Interviewer: The starting design is a nanobody, numbered sequentially rather than by an antibody scheme: EVQLVESGGGLVQPGRSLTLSCAASGFTFSTYIMGWYRQAPGKQRELVAAIAGSVTYYADSVKGRFTISRDNAKNSIYLQMNSLRPEDTALYYCAAIERRGLDLYYYWGQGTQVTVSS

Its target is a CARDB domain-containing protein from Methanosarcina: MTPDEGEYSSVSVEDIEVKSLSEEYSTPSSEGKGDVLNVTACIINADKADSSALLILFELKNTDSSEPSSSREVATKNVELDSIKGRSMLYQSVQLTVPGPGTYDIDVFVSEEGKTPSTGLGMVFLVGEEGEVGTF

Here is the predicted structure of the unmutated complex.
């Protein structure tokens, strides 16, 4: 008997938070601030069983141009996890470097071994001249 | 339906000022990144300025000369353009940027022409 190969993973990205590292450490600084972002994804396992191995992909793109932007990729990060316990959530952070002020888009995907991934989640945000992050 | 209507363009001499306005309707204004793009003949459309909450961004070519602002009560954004130069000549578009799941949507106005010529 094969596993249910048509089933979507019960592991999904539920939220994304983007912050400038200078804001996170809350000291006003005349140096180096605002070019590194801390991106935190909330990953939830809605199943009662522990998940299989996971790969979380963070993709950052510049969206200043309105054109489709595979050529505008800025950064990617992958995180491998052994498991998320059943009915639990995990906050996973990565640091991504931006080349400067502009409009940006972050997509987060999670893949569970042996399962069809759920839809990923994305967020658009603005990086200002001092490296500050503007969202809704 | 999202609608964006620009106004305020015109013909001006170098060194003068113009204020562009964009009235928005059909959405909750405060939940979008708003911006101004411009396109000169034969060139690609380029981002000029953007605003999200209290955060602003300006292209290098307009820093110090242009100011974007937002009035949520009027569902409007503005672009104050000072010290205009002939190279600022372009069709200026108001834009709203929305995220729906993994999809990124741009909404555009019709554009307003700014011509800077002596």

How does the nanobody sit?

Designer: Its CDR1 and CDR2 loops lie against strands around target V124 and L126. CDR3 reaches the target's acidic D105 and D107 and, with the framework, its T63–S66 loop. These structures and all the outcomes are computed, not measured.

Interviewer: Imagine a candidate differing only by E98T. How does its affinity compare?

Designer: It is predicted to be higher. In CDR3, E98 has no steady contact, while threonine grazes target V124. So light a touch explains little, but removing a negative charge near an acidic surface may help. This becomes the parent, on which further changes are made.

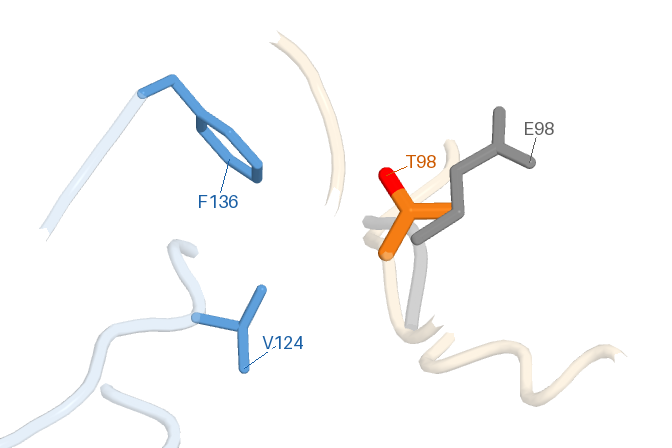
E98T near target V124 and F136, with the old side chain gray, the new one orange and target residues blue. In every panel, a dashed line is a polar contact in that particular model; the text follows the consensus of the predictions, so the two can differ.

Interviewer: Does Y106H raise binding?

Designer: No, it lowers predicted binding. This CDR3 tyrosine hydrogen-bonds to the backbone of target T63 and S65 and rests against S66. Histidine only brushes that loop, probably being too short to make those bonds.

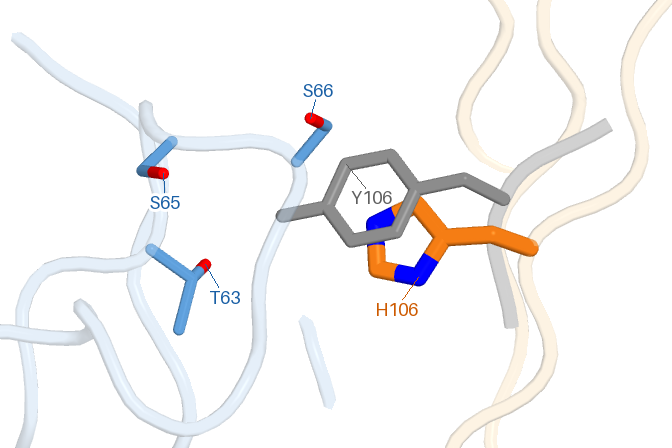
Y106H beside target T63, S65 and S66.

Interviewer: Would T31V, A52H and L102S together strengthen the grip?

Designer: No, the modelled grip weakens. V31 in CDR1 and H52 in CDR2 both settle against target F136, but serine in CDR3 gives up leucine's contacts with target G120 and L121. Lost hydrophobic contact could be the cost, though no change is isolated.

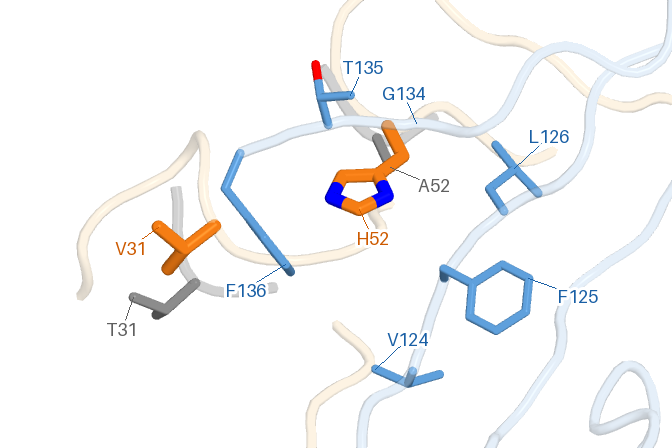
A52H and T31V near target L126, G134 and F136.

Interviewer: How does affinity compare with S30W and I33W, both in CDR1?

Designer: It is expected to be lower. Position 30 only skims target F136 either way. W33 gains a hydrogen bond to target T103 but loses isoleucine's contact with F125, and binder L47, R99 and L104 lose some packing. The added bulk may shift how the nanobody sits.

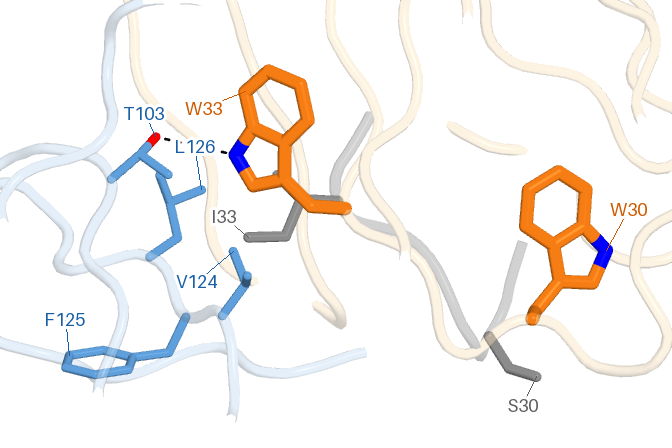
I33W and S30W with target T103, V124, F125 and L126.

Interviewer: Say whether Y32H, Y57F and L102P raise binding.

Designer: They don't; predicted binding is flat. Position 32 in CDR1 still grazes target F136. In CDR2, F57 keeps tyrosine's contacts with target P101, G102 and L126, suggesting the hydroxyl is dispensable. P102 loses leucine's packing, so that loss alone may not explain the L102S candidate's result.

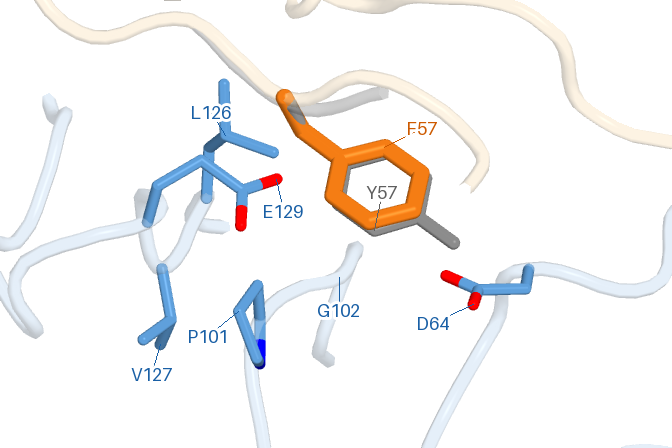
Y57F beside target P101, G102 and L126.

Interviewer: Would T31Y tighten the grip?

Designer: No, computed binding stays roughly where it is. Tyrosine lies against target F136, which threonine hardly reaches, but extra contact there apparently adds little. The parent still carries only E98T.

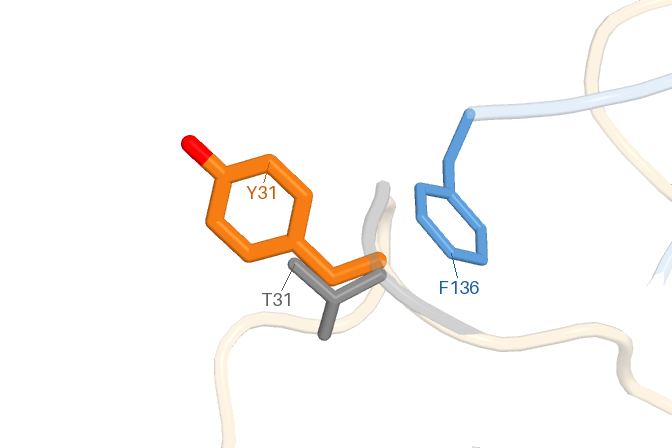
T31Y beside target F136.

Interviewer: Imagine V55K, R99H and Y106N together. What happens to affinity?

Designer: It is predicted to be far lower. In CDR2, K55 keeps only target G134 from valine's patch. In CDR3, H99 hydrogen-bonds to target D105 but lacks arginine's salt bridges to D105 and D107, while N106 lets go of the target loop. Any of these losses could contribute.

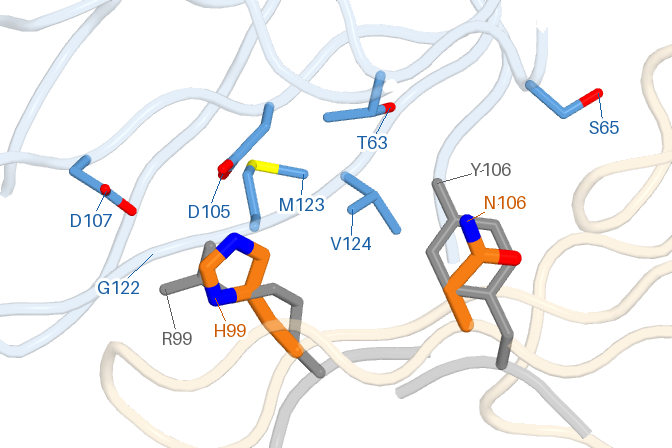
R99H and Y106N with target T63, S65, D105 and D107.

Interviewer: Does V55G alone raise binding?

Designer: No, predicted binding falls sharply. Valine fits against target L126, E132, V133 and G134. Glycine scarcely reaches that patch, and binder A50 also loses target L126. A new backbone hydrogen bond from binder G53 to target T135 doesn't compensate, which suggests valine's nonpolar bulk matters.

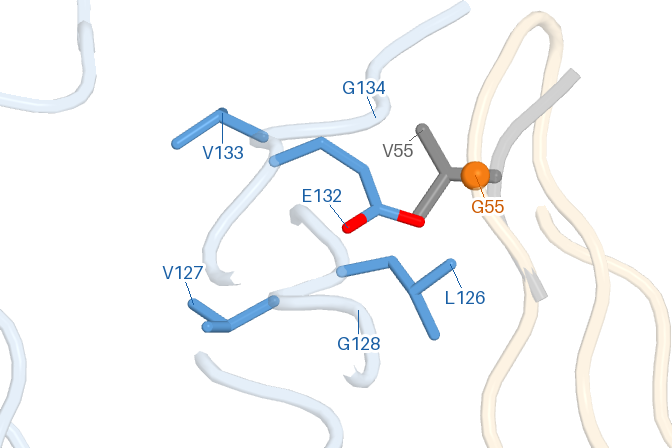
V55G against target L126, E132, V133 and G134.

Interviewer: Would G53N and Y57N, both in CDR2, strengthen the hold?

Designer: No, the predicted hold is weaker. N53 only brushes target T135 and F136. N57 hydrogen-bonds to the backbone of target G102 and V127 but gives up the ring's contacts with P101 and L126. Polar bonds seem a poor substitute for covering that nonpolar surface, though G53N may share the blame.

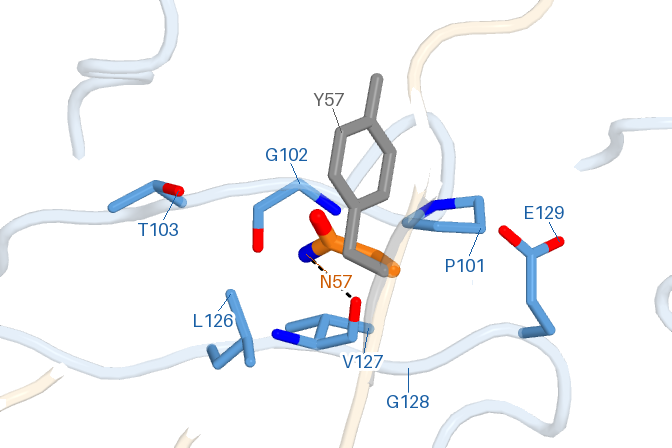
Y57N near target P101, G102, L126 and V127.

Interviewer: How does affinity compare with L104T?

Designer: It is predicted to be comparable. This CDR3 leucine touches target T63 and V124, whereas threonine merely grazes D105, and binder Y106 loses its bond to target T63. The contacts don't explain why this costs so little. The parent stays.

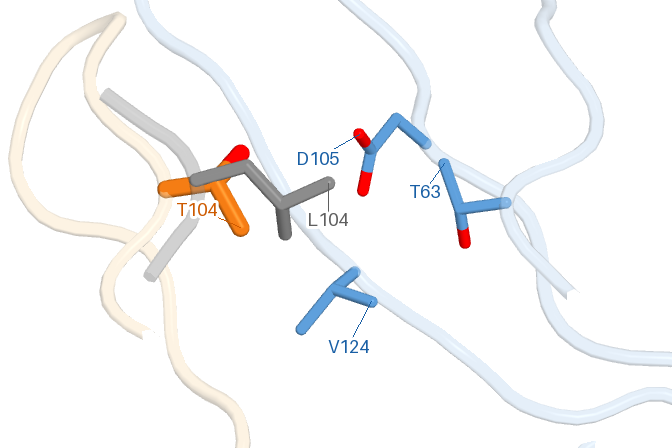
L104T among target T63, D105 and V124.

Interviewer: Say whether R99K, R100E and Y106T raise binding.

Designer: They do in the prediction, and this is the new parent. K99 keeps the salt bridges to target D105 and D107, position 100 has no steady contact either way, and T106 loses the bonds to the target loop. Binder I33 picks up target T103, but other contacts disappear. The gain has no clear structural explanation and can't be assigned to one change.

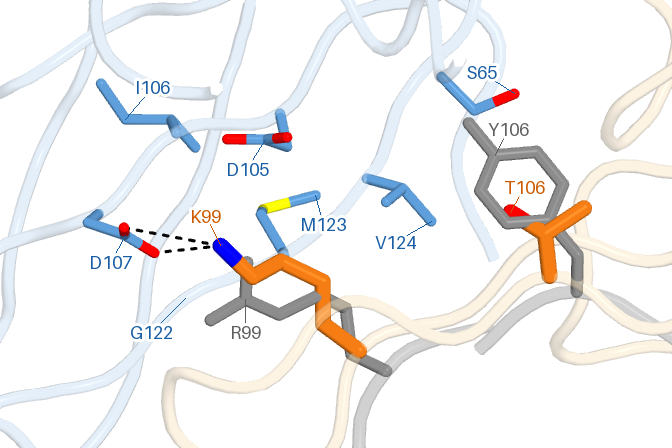
R99K and Y106T with target S65, D105 and D107.

Interviewer: Would S30G and T106Y strengthen that parent's grip?

Designer: Yes, the modelled grip strengthens, and both changes carry forward. Tyrosine restores the bonds to the backbone of target T63 and S65. G30 itself hardly touches the target, but its neighbours T31 and Y32 now hydrogen-bond to the backbone of target V124 and F136, respectively. Glycine's flexibility may let CDR1 settle closer, so either change could help.

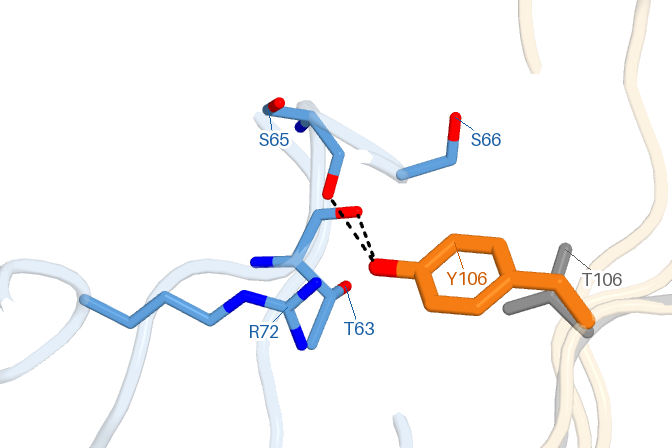
T106Y beside target T63, S65, S66 and R72.

Interviewer: Imagine adding A50S and K99S. Where does affinity go?

Designer: Predicted affinity is lower. Position 50 in CDR2 still touches target L126. S99 bonds to the backbone of target G122 and M123 but cannot form salt bridges with D105 and D107. The missing charge is a plausible cause, although A50S may contribute.

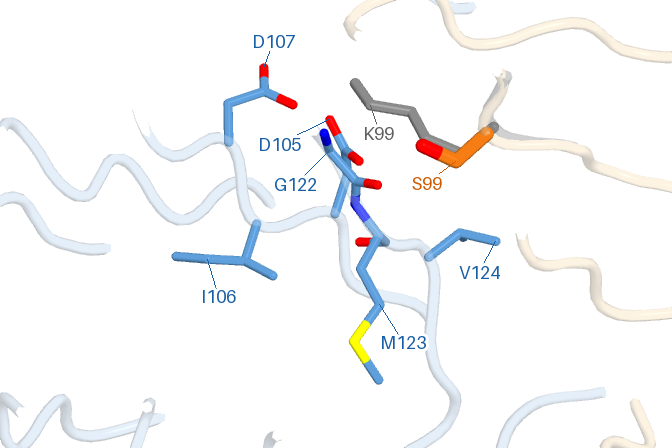
K99S near target D105, D107, G122 and M123.

Interviewer: Do Y57D and I97L raise binding?

Designer: They don't; computed binding drops. D57 loses target P101 and G102 and puts a negative charge near target E129, which probably repels it. In CDR3, position 97 also switches from target T103 to V124, with unknown effect.

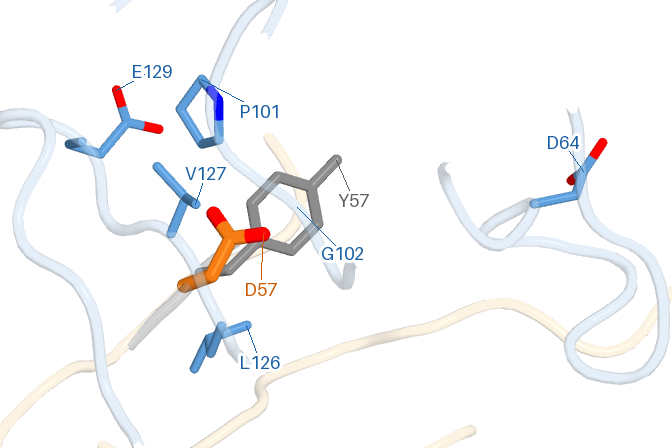
Y57D near target P101, G102, L126 and E129.

Interviewer: Would T31S and Y106R strengthen the grip?

Designer: No, predicted binding is about level, and the parent stays. S31 keeps threonine's contacts with target M123 and V124. R106 loses the ring's packing but still bonds to the backbone of target T63 and S65, suggesting that reach matters more here than aromaticity.

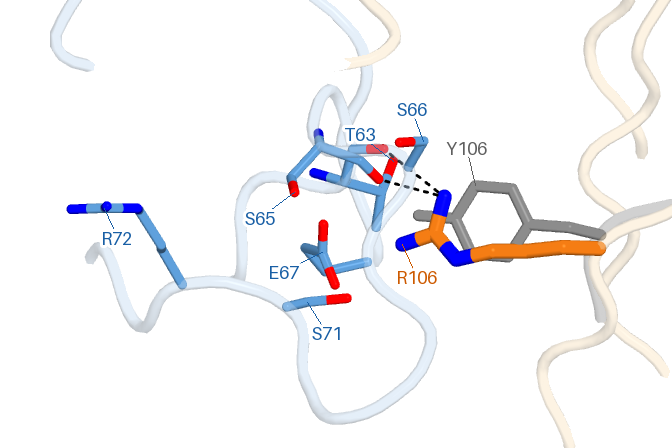
Y106R beside target T63, S65 and S66.

Interviewer: Which candidate is best overall?

Designer: The one carrying S30G, E98T, R99K and R100E, with Y106 as in the start. It is predicted to bind far better than the starting design, with a confidently modelled interface: EVQLVESGGGLVQPGRSLTLSCAASGFTFGTYIMGWYRQAPGKQRELVAAIAGSVTYYADSVKGRFTISRDNAKNSIYLQMNSLRPEDTALYYCAAITKEGLDLYYYWGQGTQVTVSS

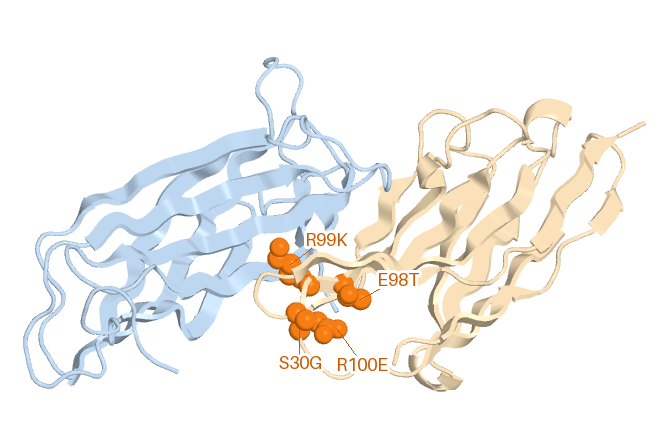
The final complex, with the target pale blue, the binder pale orange and side chains that differ from the start as orange spheres.

Interviewer: So what does this target want from a binder?

Designer: The predictions favor nonpolar cover around target L126, with valine at binder position 55, an aromatic ring at 57 and probably isoleucine rather than tryptophan at 33. They favor lysine or arginine at 99, facing target D105 and D107, and a long hydrogen-bond donor at 106 to reach the backbone of target T63 and S65. At binder position 98, threonine is preferred to glutamate, while 31 and 104 tolerate some variety.

They disfavor glycine at 55 and histidine at 106. Less certainly, because these changes come in combinations, they also disfavor losing the positive charge at 99 or putting a small polar or acidic side chain at 57.